The site on IprA, a winged helix-turn-helix domain-containing protein from Klebsiella, posed a problem of mixed chemistry. Its strands offered nonpolar surface and backbone groups, while its helices placed acidic, basic and amide side chains close together. A binder had to cover the former while finding partners for the latter.

Target sequence: MNSQLRYSRHIYLRTQETSSIGLISINEAHKIIAEQQLWENVTRLLEYSSAKVYAHCFKVSKLSCYEIIVHQLIELNNEPEAIKNKITAANYILSRTFLSRSGVMRTLAKLKQLGAIQLHRGILVTMNQLPPSLKLSE

Starting nanobody (VHH) sequence: EVQLLESGGGEVQPGGSLRLSCAASGFTISDYDMHWYRQAPGKQREWVSTIRRSGTLLYAESVKGRFTISRDNAKNTLYLQMSSLRAEDTAVYYCARNGGYYRYRLVWGQGTLVTVKP

Backbone model:
């Protein structure tokens, strides 16, 4: 089911690799779902998607500050290039977490010093091997 | 098998020019962000330049205006045109490719030596 949700104007789908995508109208999708008795499957998909979002939020609240920053850097590295070229690594992390600016900036500076990341005017250019821990803030 | 093979290094006088090449095999160069790094004797490997999948060009401040990164998708080859070379540009130059989604580590070539002699 590749339809766009009516109430989800801030939710976008992004393929991770070259993909073949099928499209049908919302009316045809509803008809097919009803005719083939697939509403339970749609409900299970929504439950699964919601649980994944919830697990992400819960996981972030239990991680150390460094682990949160690592996860956000990995996500930033996989964003579309239009986003990667426009937002600094610091602002990306700050907009998606409750971490302090000073803590984020110190951690990014240390990672850059170690050669684990490369920043250019704050933009993430490359990631290399990230250390498993960093003694700054937890 | 993914391989990166740099060439074009050598000795050059200050103010001179060189063009480095990095022949890529095992993947399509235009599908990845591609980078040049360099490592001077006794120093850490440092970033030089990047060409993103889209063609966006990024340069370290130390080389901006003097170096030009480019690629030839038909030849599956990355280039670094270096001009106005200085003694501090002496280093082994490495070609690198971005990793995949879960494997973010860079994939490295073997390097090519550039020596700028006074």
């Amino acid at each position: 089911m590749n339809s766009q949700l009516r109430y989800s104007r801030h939710i976008y789908l992004r393929t991770q690799e070259t993909s073949s995508i099928g499209l049908i109208s919302i009316n045809e999708a509803h008809k097919i779902i009803a005719e083939q008795q697939l509403w339970e499957n749609v409900t299970r998909l929504l439950e699964y998607s919601s649980a994944k979002v919830y697990a992400h939020c819960f996981k972030v609240s239990k991680l150390s500050c460094y682990e949160i920053i690592v996860h956000q850097l990995i996500e930033l590295n996989n964003e579309p290039e239009a986003i990667k070229n426009k937002i600094t690594a610091a602002n990306y992390i700050l907009s998606r977490t409750f971490l302090s600016r000073s803590g984020v900036m110190r951690t990014l500076a240390k990672l850059k010093q170690l050669g684990a990341i490369q920043l250019h005017r704050g933009i993430l250019v490359t990631m290399n091997q990230l250390p498993p821990s960093l003694k700054l803030s937890e | 098998e993914v391989q990166l093979l740099e060439s074009g290094g050598g000795e050059v006088q200050p103010g001179g020019s060189l063009r480095l090449s990095c022949a890529a095999s095992g993947f399509t160069i235009s599908d990845y962000d591609m980078h040049w790094y360099r490592q001077a004797p006794g120093k850490q490997r440092e970033w030089v330049s990047t060409i993103r999948r889209s063609g966006t060009l990024l340069y370290a401040e130390s080389v901006k205006g003097r170096f030009t990164i480019s690629r030839d998708n038909a030849k599956n080859t990355l280039y670094l045109q270096m001009s106005s070379l200085r003694a501090e540009d002496t280093a082994v130059y490495y070609c690198a490719r971005n990793g995949g989604y879960y494997r973010y580590r860079l994939v490295w070539g073997q390097g090519t030596l550039v020596t700028v002699k006074p």

Residues were numbered sequentially along each chain, rather than by an antibody scheme. Binder W47, T50 and L58 surrounded target V125, CDR2 faced target E81 and N85, and CDR3 reached from target I74 to L130. All structures and outcomes were computed, and none was tested by experiment.

## Trial 1: Two arginines

R53D+R105L gave a predicted loss against the starting design. Binder R53 in CDR2 had only grazed target E81, while R105 in CDR3 had rested on target Q129. An aspartate might have been repelled by E81, but the variant could not be placed reliably, and the pair did not separate the two effects.

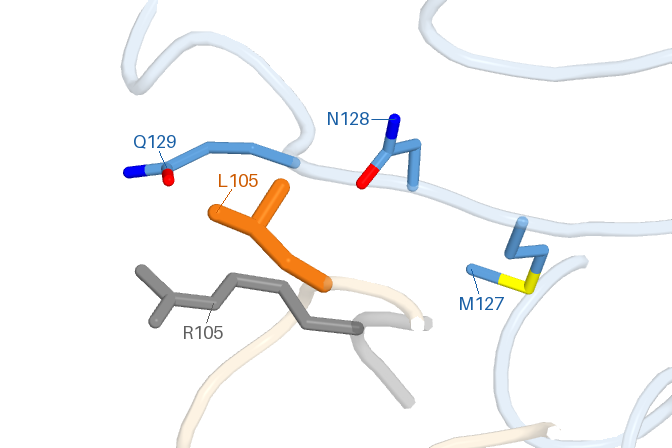
R105L overlaid on the earlier pose near target M127, N128 and Q129, with the old side chain gray, the new one orange and target residues blue. The close-ups each come from a single predicted structure, whose polar contacts are dashed; the text counts only contacts that most of the models share.

## Trial 2: Branching in CDR3

With R105T+L106I, the modelled interface deteriorated. The original residues had lain against target Q129 and T126, respectively. Both replacements branched closer to the backbone and may have constrained the loop, although no dependable pose emerged to show this.

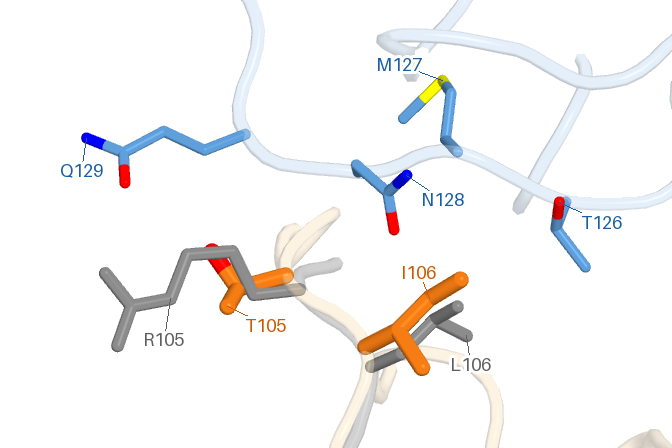
R105T+L106I beside target T126 through Q129.

## Trial 3: Serine at 104

Y104S brought a predicted loss. This CDR3 tyrosine had bridged target I74, on a helix, and target M127, N128 and L130. Serine was probably too small to cover that surface, and the binding geometry became uncertain.

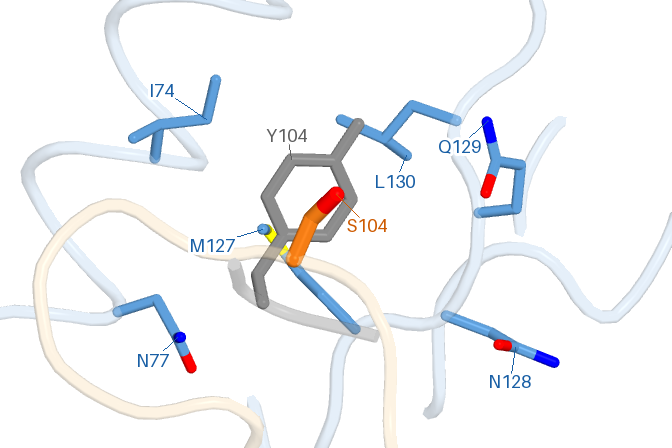
Y104S among target I74, M127, N128 and L130.

## Trial 4: CDR1 and CDR2 together

H35A+S54N made the modelled interface deteriorate. Binder H35 had leaned on target T126, and S54 had hydrogen-bonded to target E81 through both backbone and side chain. Without a trustworthy pose, either the missing ring or the bulkier amide could have been responsible.

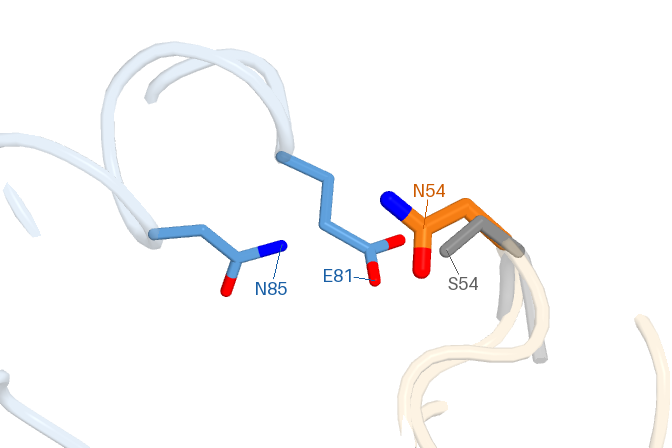
S54N superimposed on the earlier pose near target E81 and N85.

## Trial 5: The CDR2 hydroxyls

For S54N+T56V, the outcome was a predicted loss. The pair removed the serine hydroxyl bonded to target E81 and that of binder T56, which had brushed target E81 and N85. Valine plausibly suited these polar neighbours poorly, but the pose was unresolved and neither substitution was tested alone.

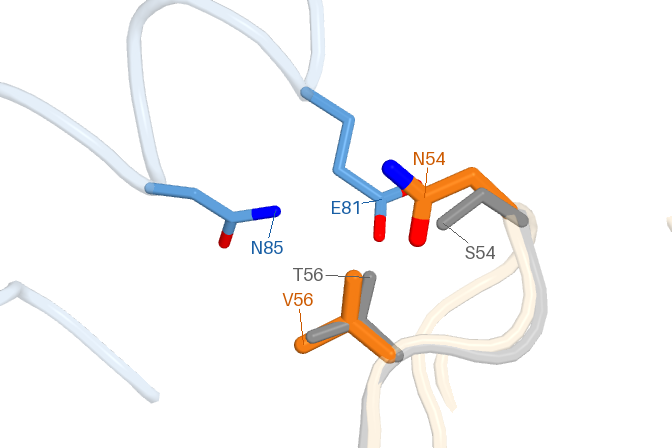
S54N+T56V laid onto the earlier pose beside target E81 and N85.

## Trial 6: Aspartate at 56

After T56D, the modelled interface deteriorated. A neutral side chain at the edge of target E81 and N85 had become negatively charged. Repulsion from E81 was a reasonable inference, though the new contacts could not be established.

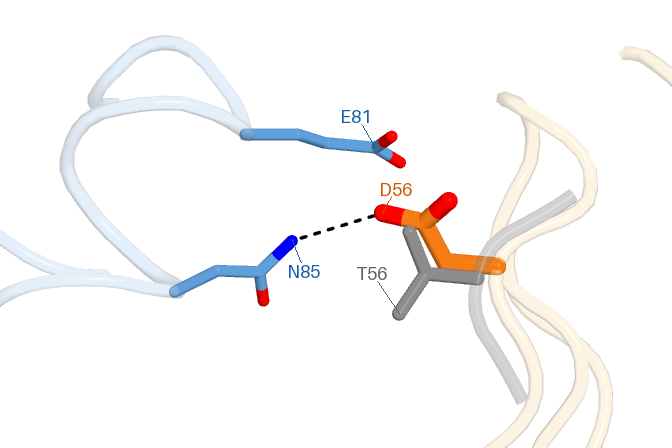
T56D near target E81 and N85.

## Trial 7: Lysine at 59

Y59K yielded a predicted gain and entered the running best. The backbone of this CDR2 residue had hydrogen-bonded to target H120, whereas the lysine made only glancing contact with it. The contacts did not explain the improvement.

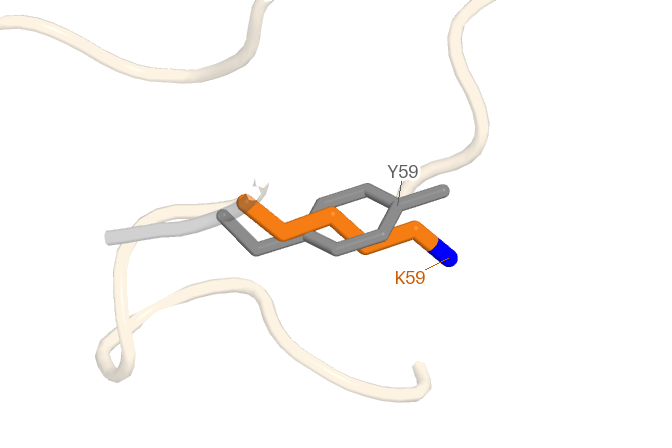
Y59K, with no target residue close enough to be drawn.

## Trial 8: Charges in two loops

S54D+Y104R caused a large predicted loss against the new running best. Aspartate put an acid where serine had bonded to target E81. Arginine replaced a tyrosine that had covered target I74, M127, N128 and L130 and now also hydrogen-bonded to the L130 backbone. Either charge could have been unwelcome, and no credible pose distinguished them.

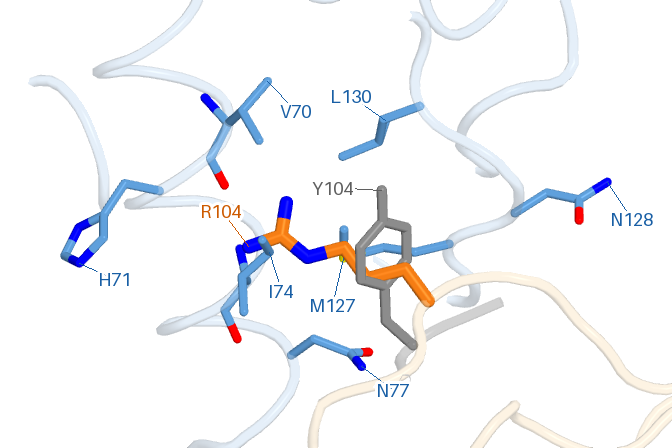
Y104R overlaid on the earlier pose among target I74, M127, N128 and L130.

## Trial 9: Leucine at 105

With R105L alone, the modelled interface deteriorated sharply. Arginine had lain along target Q129, and the leucine variant found no convincing placement. A purely hydrocarbon side chain may have been a poor partner for that polar loop.

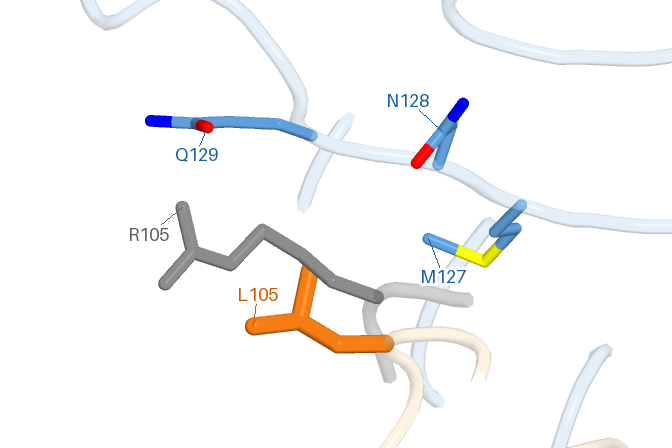
R105L beside target M127, N128 and Q129.

## Trial 10: Threonine at 52

R52T led to a large predicted loss. Despite the nearby positive charge of target K84, this CDR2 arginine had pressed against target E81 and hydrogen-bonded to target N85 and the L124 backbone. Threonine presumably lacked the reach to join helix and strand, although its own contacts remained uncertain.

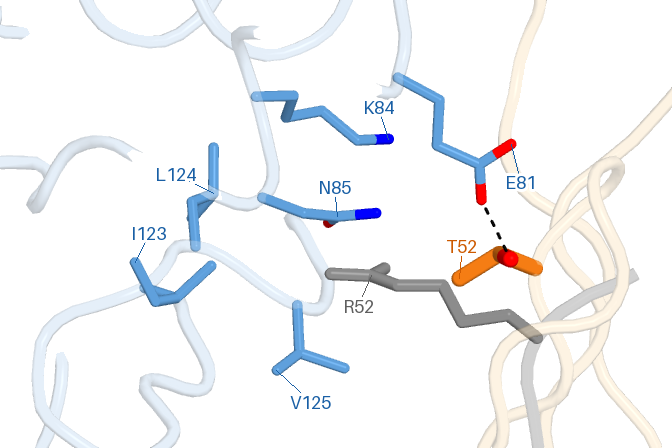
R52T near target E81, K84, N85 and L124.

## Trial 11: Glycine at 54

S54G improved the modelled interface greatly and joined Y59K in the running best. Glycine gave up the side-chain hydrogen bond to target E81 but kept the backbone one. The backbone of binder T56 now bonded to E81 too, while binder R52 settled against target K84 and binder Y37 against target T126. Glycine's small size and conformational freedom may have let CDR2 fit more closely around the carboxylate.

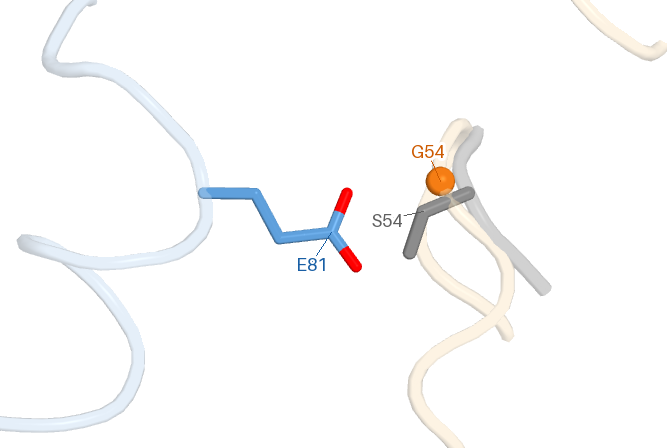
S54G beside target E81.

## Trial 12: Phenylalanine at 52

R52F produced a large predicted loss. Phenylalanine offered bulk for target E81 and K84, but no side-chain donor to replace arginine's bonds to target N85 and the L124 backbone. No reliable pose resulted. Taken with R52T, this suggested that the position needed both length and hydrogen bonding.

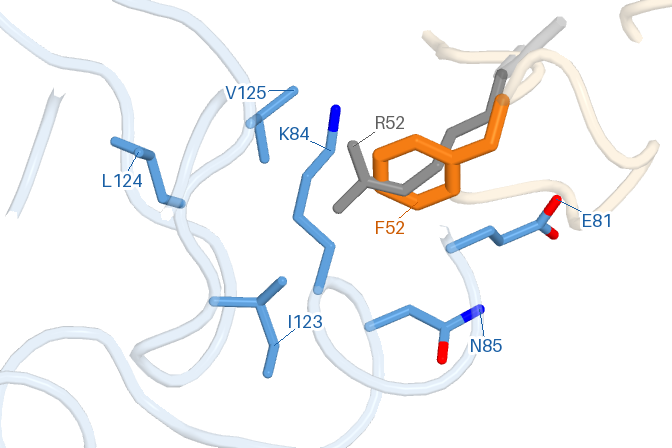
R52F near target E81, K84, N85 and L124.

## Trial 13: Serine and isoleucine in CDR3

Under R105S+L106I, the modelled interface deteriorated greatly. Serine kept a hydrogen bond to target Q129 but lost arginine's packing there, and binder Y37 lost its packing against target T126. Isoleucine still met T126 and added packing and a backbone hydrogen bond with target N128. Binder H35 also gained contact with target V125, and binder N98 bonded to target N77. These mixed changes did not account for so large a loss.

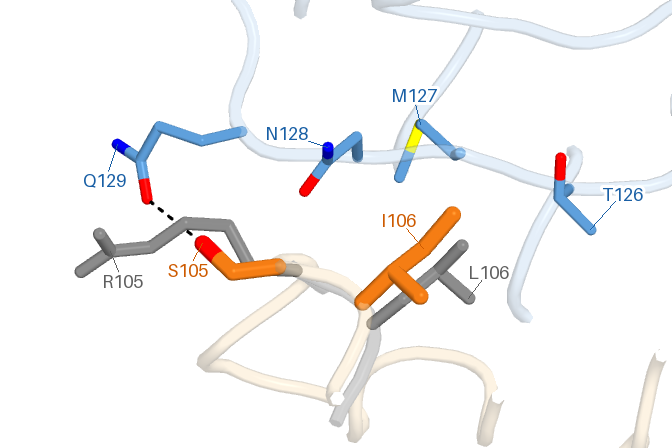
R105S+L106I along target T126 through Q129.

## Trial 14: Leucine at 104

Y104L resulted in a predicted loss. Leucine retained contact with target I74 and M127 but gave up target N128, Q129 and L130, including the hydrogen bond to the L130 backbone. Packing between binder Y37 and target T126 also disappeared. Hydrophobicity alone apparently could not replace tyrosine's reach and hydroxyl.

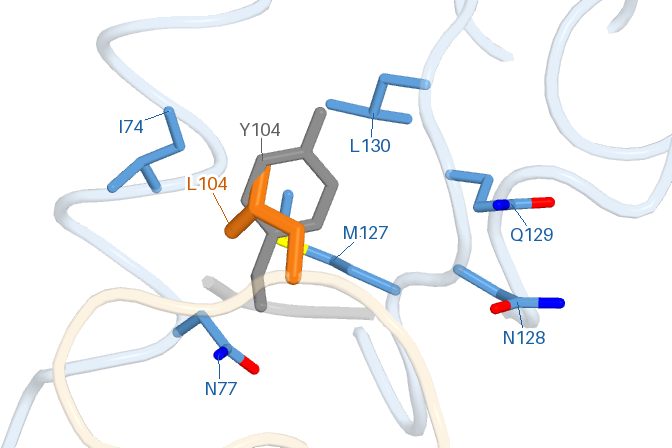
Y104L among target I74, M127, N128, Q129 and L130.

## Trial 15: Glycine at 98

When N98G was introduced, the modelled interface deteriorated. This CDR3 asparagine had only skimmed target N77, K84, V125 and T126, and glycine kept no persistent contact. The side chain may have filled space or steadied the loop.

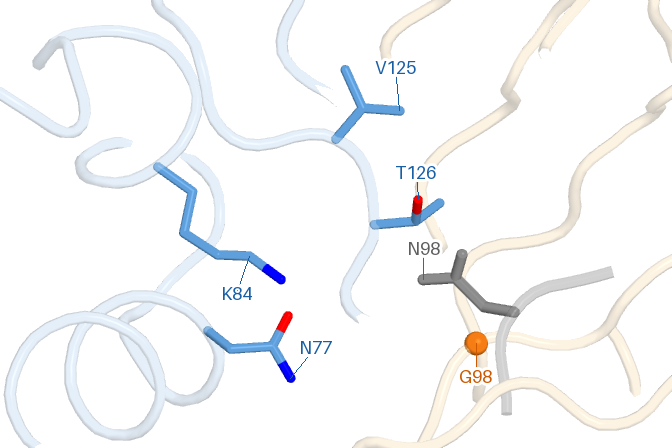
N98G near target N77, K84, V125 and T126.

## Trial 16: Arginine at 101

Y101R left the prediction essentially unchanged and was not carried forward. The CDR3 tyrosine had rested on target I74 and N78 and hydrogen-bonded to target E75. Arginine engaged only N78, through packing and a backbone hydrogen bond, apparently an even exchange.

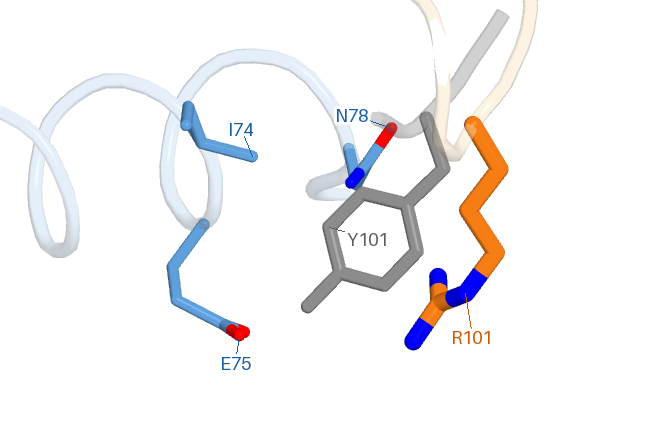
Y101R beside target I74, E75 and N78.

## Trial 17: Proline and serine in CDR3

R103P+R105S gave a predicted gain and was retained. Neither residue at binder position 103 touched the target consistently. Serine lost arginine's hydrogen bond to target Q129 but lay against both N128 and Q129. New hydrogen bonds joined binder N98 to target N77, the binder G100 backbone to target N78, and the backbones of binder L106 and target M127. Proline may have shaped the loop favourably, but neither substitution was isolated.

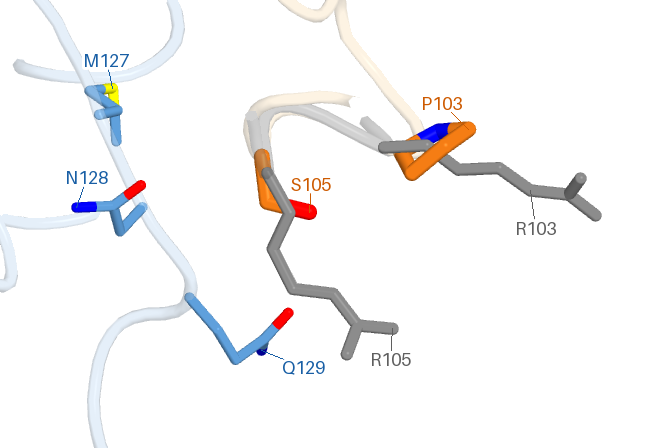
R103P+R105S with target M127, N128 and Q129.

## The resulting interface

The best design carried S54G+Y59K+R103P+R105S, with a confidently modelled interface and a large predicted gain over the start.

Final sequence: EVQLLESGGGEVQPGGSLRLSCAASGFTISDYDMHWYRQAPGKQREWVSTIRRGGTLLKAESVKGRFTISRDNAKNTLYLQMSSLRAEDTAVYYCARNGGYYPYSLVWGQGTLVTVKP

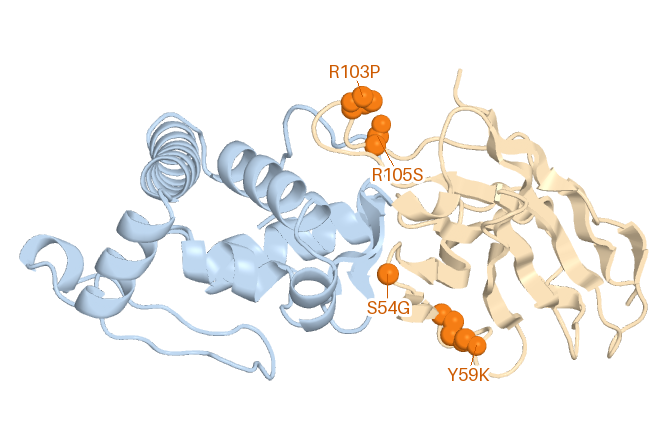
The whole final complex, with the target pale blue, the binder pale orange and side chains differing from the start as orange spheres.

The predictions favoured a binder that covered the target's strand surface and bonded to the polar groups around it. Binder H35, Y37, W47, T50, L58 and L106 covered target V125 and T126, while binder D33 and E61 formed salt bridges with target K84 and R121, respectively, though none was varied alone. The clearest preferences were for a long hydrogen-bond donor, arginine, at binder position 52 and a hydroxyl-bearing ring, tyrosine, at 104. Beside target E81, the models preferred glycine at binder position 54 and neutral, polar threonine at 56.

Elsewhere on the binder, asparagine was favoured over glycine at 98, lysine at 59 helped for no evident reason, and 101 accepted tyrosine or arginine. Serine at 105 depended on context, gaining alongside P103 and losing alongside I106. The predictions argued against acidic side chains near target E81, leucine at binder position 105, and replacements that sacrificed the reach or hydrogen bonds of binder R52 and Y104.